The target was a flavodoxin domain-containing protein from Fibrobacter.

Target sequence: MNSIIIYGSRYGSTKRYAERLAEITGLKAVFYTDVKNVADYDRVVYLGALCAGGVMGLKKTVCGLSASQELFVATVGLADPTDAENVNHIRGCIKKQVPASHYDESKIFHLRGAIDYTPMANKSTS

Starting antibody Fv, numbered sequentially along each chain: VH: EVQLVESGGGVVQPGGSLRLSCAASGFTFRGELMSWIRQAPGKGLEWVSGILNIIMFPYYRDSVKGRFTISRDNSRKTLYLQMNSLRAEDTAVYYCARIPDELSDELYTPYWGQGTTVTVSS VL: DIVMTQTPLSLPVTPGEPASISCRSNQDLTDSYGNSYLEWYLQKPGQSPRLLIYKASNRASGVPDRFSGSGAGTDFTLRISRVEAEDVGVYYCMQSLGLPYTFGQGTKVDIK

This is the structural model for those sequences.
Amino acid sequence: MNSIIIYGSRYGSTKRYAERLAEITGLKAVFYTDVKNVADYDRVVYLGALCAGGVMGLKKTVCGLSASQELFVATVGLADPTDAENVNHIRGCIKKQVPASHYDESKIFHLRGAIDYTPMANKSTS
Amino acid sequence: EVQLVESGGGVVQPGGSLRLSCAASGFTFRGELMSWIRQAPGKGLEWVSGILNIIMFPYYRDSVKGRFTISRDNSRKTLYLQMNSLRAEDTAVYYCARIPDELSDELYTPYWGQGTTVTVSS
Amino acid sequence: DIVMTQTPLSLPVTPGEPASISCRSNQDLTDSYGNSYLEWYLQKPGQSPRLLIYKASNRASGVPDRFSGSGAGTDFTLRISRVEAEDVGVYYCMQSLGLPYTFGQGTKVDIK
């Protein structure tokens, strides 16, 4: 199984999470505009920041995938991923960006970005 | 309250098989890495296998590759370890664990089960 | 695999006095953001491991302030400023930089 991590934002938590996942797994992590020969991989793990139009860079990435390639999507955003309304909205956006052949809710994950590294470290407030 | 409860341990002969289960309760099962960690009698801790939620991709320590199969069922909040071709060296207490990382929203809170004992002897 | 080496392997202690345990890795455990992925666990007899320190120097929730971690890169120290009887058990360092995660051999801390 040959796998690649692709990320859609150089800023904030998206890049950090992609790089951390690469360290844990030993997989290659590449910014989505720098990806070469995406068809050489059996599995693509896409980490993308949420923006007004959906997941940044996701549509461009999935246009290069064949039906035999497996796609996993992780979104990174400030909205609470335990809230069903937030999740349903995000997944609605992904459904518009990803062909039906690659849309699989069991392979879509929602991460909370940015806030988590700072607020808890500052627990000096009483 | 978060709990991880292992089951499926027992006594088997070399070459036998066991399937371990780890039932999670009290958290959303959002941890990115779920692991099996074992401890042979009188010995130290050894990470055996893990599976990442975000990729659903298994990882194994070399000594168990090809013999053990890890899987997870996020809807049932359950982690599994299928152990085949068991050897005496696999005798250990097996812990289910969620090791903290920054991909988790639980801020470095580990969870460990109480362990289930596997004994491989003739 | 990243090899973790603890010293000492056995540490008799006197209550009220300080103690320290060393952990070395054969690889730099630092990410590109300066984090060292080194954890310390305590396993009391008959119990599951309990996290004491994460990312080399951060105390886990509920851990007494007599426990502290220091070090970066490849050399790390766990320090207990004043040992108490409840601190007996086996201490493990673990790297969490990359899979497979690996532990030190353990340091058994006993009261003299």

All structures and binding changes were computational predictions, not laboratory measurements.

## Round 1

Heavy Phe57→Leu with light Asp31→Ser/Ser32→Lys/Leu97→Tyr enhanced predicted binding and became the working design. Light Ser31 removed a negative charge near target Glu23, while light Lys32 formed a salt bridge with target Glu19 and a backbone hydrogen bond to Glu23. Light Tyr97 added packing against Glu23, and heavy residue 57 moved from target Arg43 to Leu27. Better charge matching plausibly helped, although no mutation was isolated.

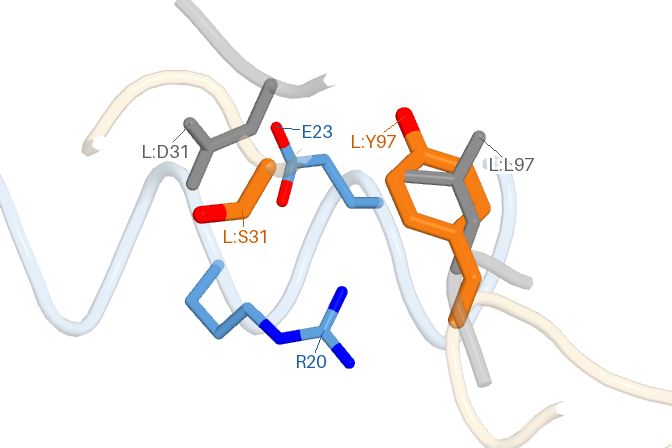
Light Leu97→Tyr/Asp31→Ser near target Arg20 and Glu23, with old side chains gray, new ones orange and target residues blue. Each close-up shows one of several predicted models, with close polar atoms joined by dashes; the description keeps to bonds found in a majority of the models.

## Round 2

Heavy Ile54→Asn/Leu103→Phe with light Tyr97→Gln was predicted to be a worse binder. In CDR-H2, heavy Ile54 had packed against target Leu21, Ala74 and Phe109; polar asparagine retained only Phe109. Heavy Phe103 reached target Leu21, and light Gln97 traded packing on target Glu23 for another hydrogen bond to Arg20, but these gains apparently did not compensate.

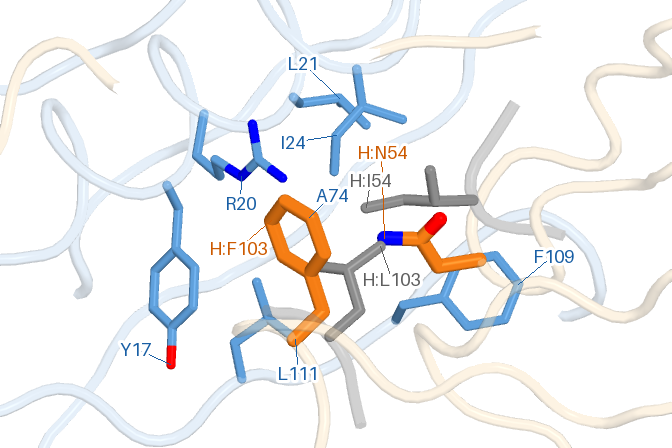
Heavy Leu103→Phe/Ile54→Asn amid target Tyr17, Leu21, Ala74 and Phe109.

## Round 3

Heavy Ile55→Val/Asp101→Leu/Asp105→Gly left modelled engagement comparable, and the working design was retained. Heavy Val55 preserved both the packing on target Val45 and the backbone hydrogen bond to Arg43. In CDR-H3, Leu101 gained contact with target Ile24, perhaps offset by heavy Glu102 losing its salt bridge to target Arg20. Heavy residue 105 made no stable contact in either form.

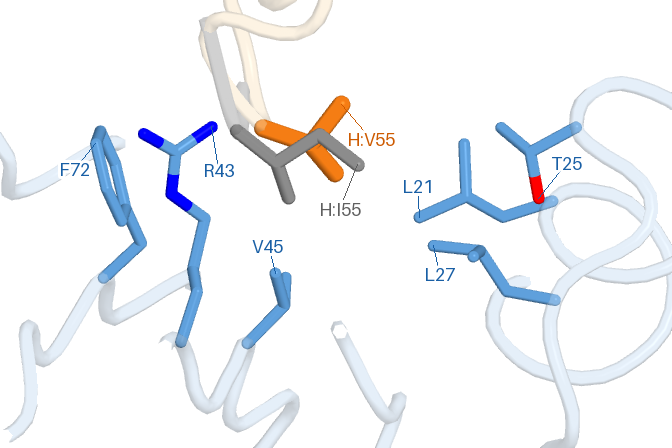
Heavy Ile55→Val beside target Arg43 and Val45.

## Round 4

With heavy Asn53→Phe/Met56→Trp and light Asn35→Ser in place, predicted binding was about the same, and the mutations were not kept. Heavy Trp56 extended beyond target Phe72 to Ser106 and Lys107, but heavy Phe53 only grazed target Phe109, and light Ser35 lost target Met120. The added aromatic bulk brought no evident net benefit.

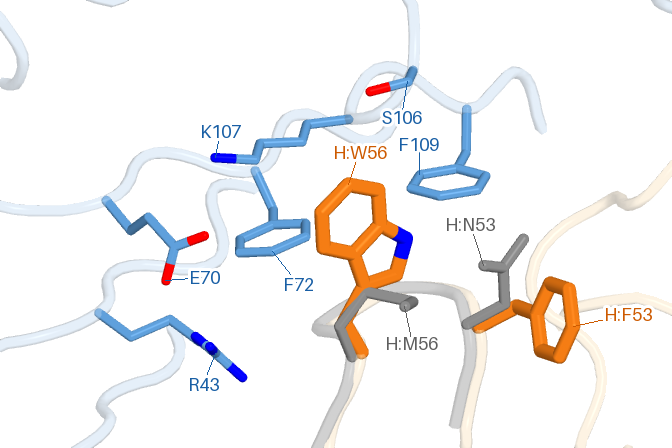
Heavy Met56→Trp/Asn53→Phe near target Phe72, Lys107 and Phe109.

## Round 5

Once heavy Gly31→Tyr and light Ser31→Val/Ser96→Gly/Tyr97→Phe were introduced, predicted affinity was much lower. Heavy Tyr31 gained packing on target Leu111, and light Val31 on target Arg20 and Glu23, while light residues 96 and 97 kept their contacts. However, the pose shifted, and heavy Ile55 and Met56 lost their backbone hydrogen bonds to target Arg43. Bulk replacing glycine may have displaced CDR-H2.

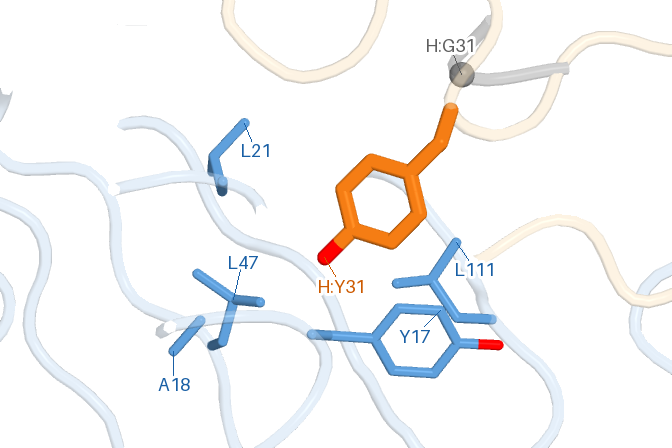
Heavy Gly31→Tyr near target Tyr17 and Leu111, with the old binder superimposed on the new pose.

## Round 6

The form carrying heavy Asn53→Phe and light Ser31→Thr/Tyr37→Trp/Tyr97→Gly was predicted to perform far worse than the working design. Light Trp37 still packed on target Arg20, but light Gly97 lost both the backbone hydrogen bond to Arg20 and the packing on target Glu23. Light Lys32 also lost its bond to Glu23, suggesting a loosened light-chain grip on this helix.

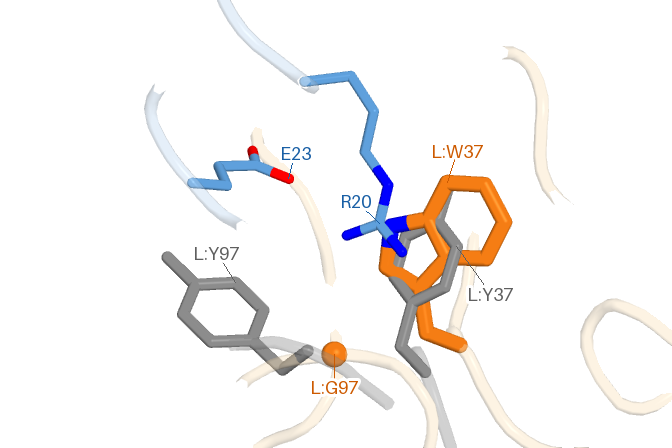
Light Tyr97→Gly/Tyr37→Trp beside target Arg20 and Glu23.

## Round 7

Heavy Arg30→Phe/Met56→Leu/Tyr59→Met with light Lys32→Tyr impaired predicted engagement. Uncharged light Tyr32 could not maintain the salt bridge to target Glu19, and heavy Met59, lacking a hydroxyl, lost the hydrogen bond to the target Thr25 backbone. Heavy Leu56 lost its bond to target Arg43. These polar losses probably outweighed the new packing of heavy Phe30 on target Phe109 and His110.

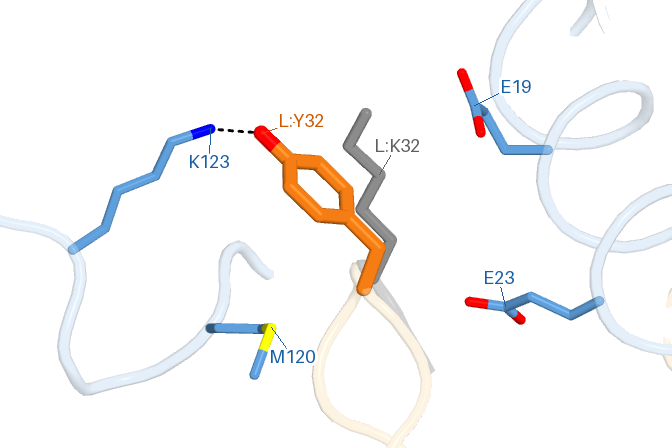
Light Lys32→Tyr near target Glu19 and Glu23.

## Round 8

Heavy Ile54→Lys with light Tyr33→Arg/Gly34→Lys weakened computed binding. Heavy Lys54 lost target Leu21 and Ala74, consistent with charge suiting that nonpolar surface poorly. In CDR-L1, Tyr33 had packed on target Arg16 and Glu19 and hydrogen-bonded to the latter; arginine lost Glu19 and placed a like charge beside Arg16. Light Lys34 found no lasting partner.

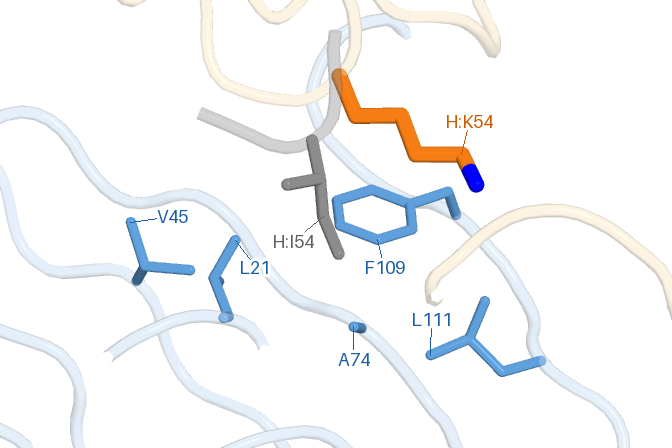
Heavy Ile54→Lys near target Leu21, Ala74 and Phe109.

## Round 9

Heavy Leu52→Lys/Ile54→Glu with light Tyr37→Arg sharply reduced modelled engagement. No reliable pose emerged, so only the former contacts could be interpreted. Both heavy mutations introduced charge near hydrophobic target Leu21, and the light mutation put arginine where tyrosine had packed on target Arg20. Either mismatch could have contributed.

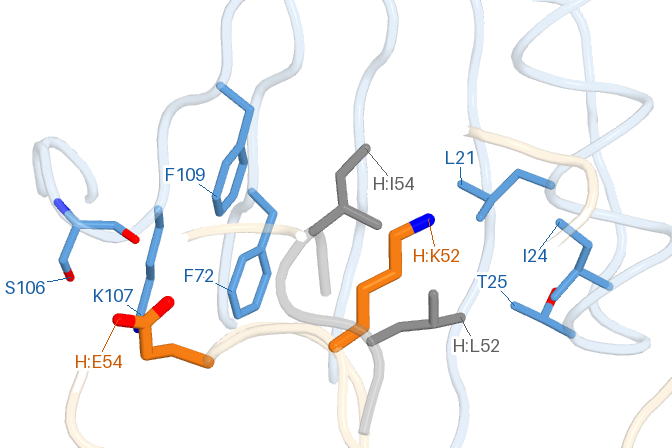
Heavy Ile54→Glu/Leu52→Lys superimposed on the earlier pose, near target Leu21, Ile24 and Phe109.

## Round 10

With heavy Leu52→Trp/Tyr59→Gly/Leu103→Arg and light Leu99→Asp, the target was engaged far less well in the prediction. Heavy Arg103 kept target Tyr17 but lost Leu111, and heavy Gly59 gave up target Thr25. Light Asp99 lost the packing and backbone hydrogen bond that leucine had made with target Ile24. Heavy Trp52 gained packing on target Leu21 and Ile24, apparently too little to compensate.

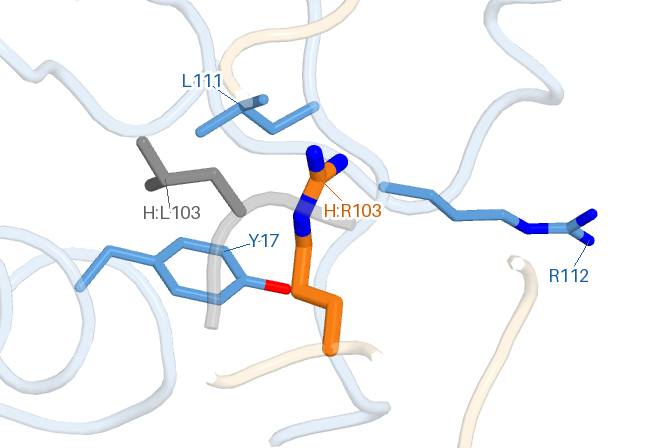
Heavy Leu103→Arg near target Tyr17 and Leu111, with the old binder superimposed on the new pose.

## Round 11

After heavy Ile55→Gln and light Ser31→Asp/Tyr33→Trp/Ser96→Asp, expected affinity was much lower. Polar heavy Gln55 kept the backbone bond to target Arg43 but no longer packed on Val45. Light Asp31 restored the like charge near target Glu23, and light Trp33 retained its packing without the hydrogen bond to target Glu19. Light Asp96 bonded to target Arg20 through the backbone, as serine had.

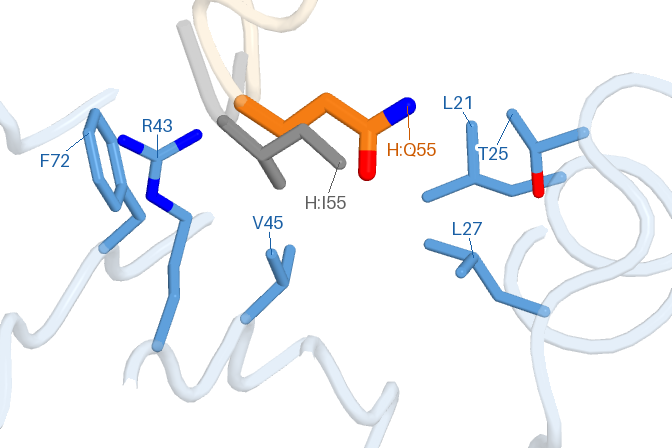
Heavy Ile55→Gln near target Arg43 and Val45.

## Round 12

The heavy Asn53→Pro/Ile54→Ala and light Asn35→Gly/Tyr97→Arg form performed far worse in the model. Heavy Pro53 and Ala54 only brushed target Phe109, and alanine seemed too short to reach target Leu21 and Ala74. Light Gly35 lost target Met120, while light Arg97 lost the packing on target Glu23 without forming a salt bridge.

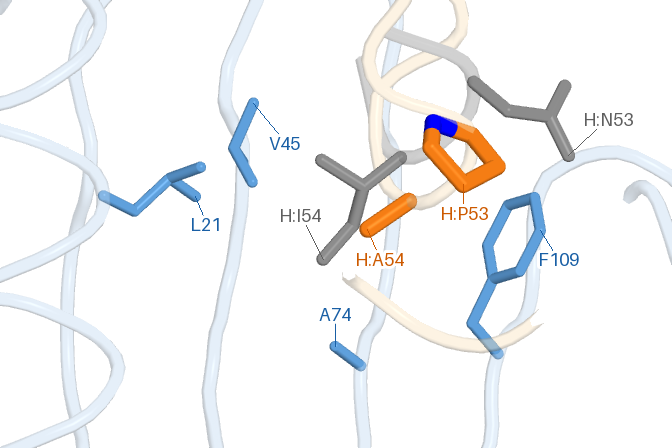
Heavy Ile54→Ala/Asn53→Pro near target Leu21, Ala74 and Phe109.

## Round 13

Heavy Leu52→Met/Glu102→Asp with light Tyr33→Lys/Tyr37→Asp impaired predicted binding. Heavy Asp102 and light Asp37 both formed salt bridges with target Arg20, and heavy Met52 packed on target Leu21 and Ile24. However, the shorter Asp102 lost target Tyr17, light Lys33 left target Arg16 and Glu19, and light Lys32 lost its salt bridge. Extra charge pairing at Arg20 seemingly could not replace these contacts.

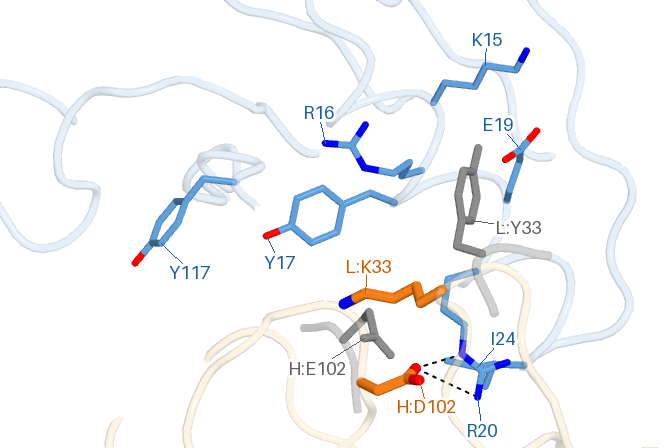
Light Tyr33→Lys and heavy Glu102→Asp near target Arg16, Tyr17, Glu19 and Arg20.

## Round 14

Heavy Ile55→Val/Met56→Gly/Glu106→Asn was predicted to bind better and became the working design. Heavy Val55 now packed on target Leu21 and Thr25 as well as Val45, although Gly56 scarcely touched target Phe72 and both backbone bonds to Arg43 disappeared. Because valine had accompanied no gain in round 3, the flexible glycine may have let it settle more closely. Heavy Asn106 made no stable contact, but an indirect effect could not be excluded.

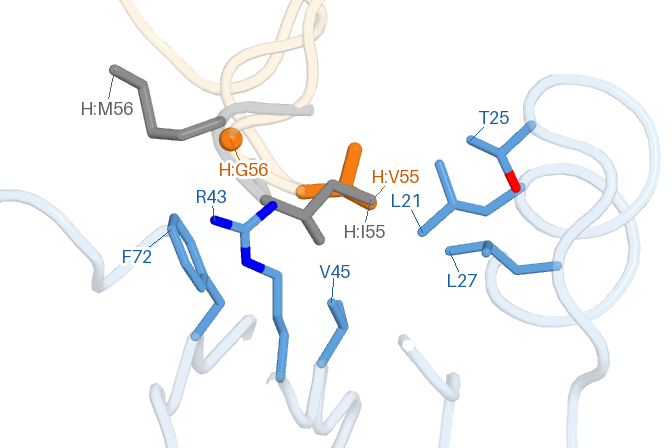
Heavy Ile55→Val/Met56→Gly near target Leu21, Thr25, Val45 and Phe72.

## Final design

The best design combined the mutations of rounds 1 and 14. It had a confidently modelled interface and was predicted to bind far better than the starting antibody.

Final sequence: VH: EVQLVESGGGVVQPGGSLRLSCAASGFTFRGELMSWIRQAPGKGLEWVSGILNIVGLPYYRDSVKGRFTISRDNSRKTLYLQMNSLRAEDTAVYYCARIPDELSDNLYTPYWGQGTTVTVSS VL: DIVMTQTPLSLPVTPGEPASISCRSNQDLTSKYGNSYLEWYLQKPGQSPRLLIYKASNRASGVPDRFSGSGAGTDFTLRISRVEAEDVGVYYCMQSYGLPYTFGQGTKVDIK

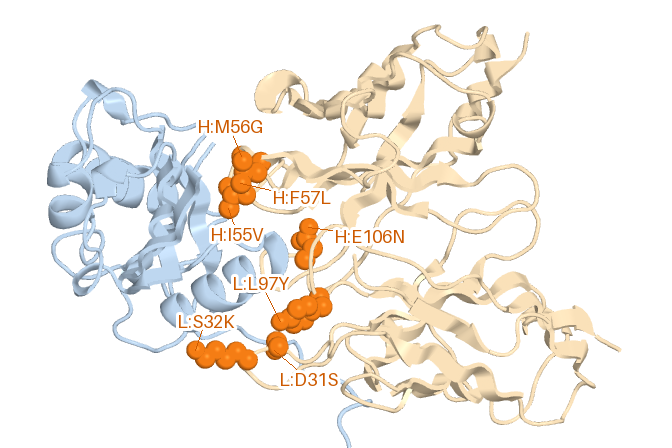
The final complex, with the target pale blue, the binder pale orange and side chains differing from the start as orange spheres.

Although mutations were never tested singly, the predictions favored aliphatic side chains on the target's hydrophobic surface: heavy Ile54 against Leu21, Ala74 and Phe109; heavy Val55, beside Gly56, against Leu21, Thr25 and Val45; heavy Leu103 against Tyr17 and Leu111; and light Leu99 against Ile24. Heavy Tyr59 covered target Thr25.

Along the target's charged helix, they favored complementary charges supported by tyrosines: light Lys32 and Tyr33 at Glu19, heavy Glu102 and light Tyr37 at Arg20, and light Tyr97 at Glu23, with a small neutral residue at light position 31. Light residues 96 and 97 also held target Arg20 through backbone hydrogen bonds.

The predictions disfavored polar or charged replacements at the hydrophobic positions, shortening heavy Ile54, replacing the contacting tyrosines, and placing like charges beside target Arg16 or Glu23.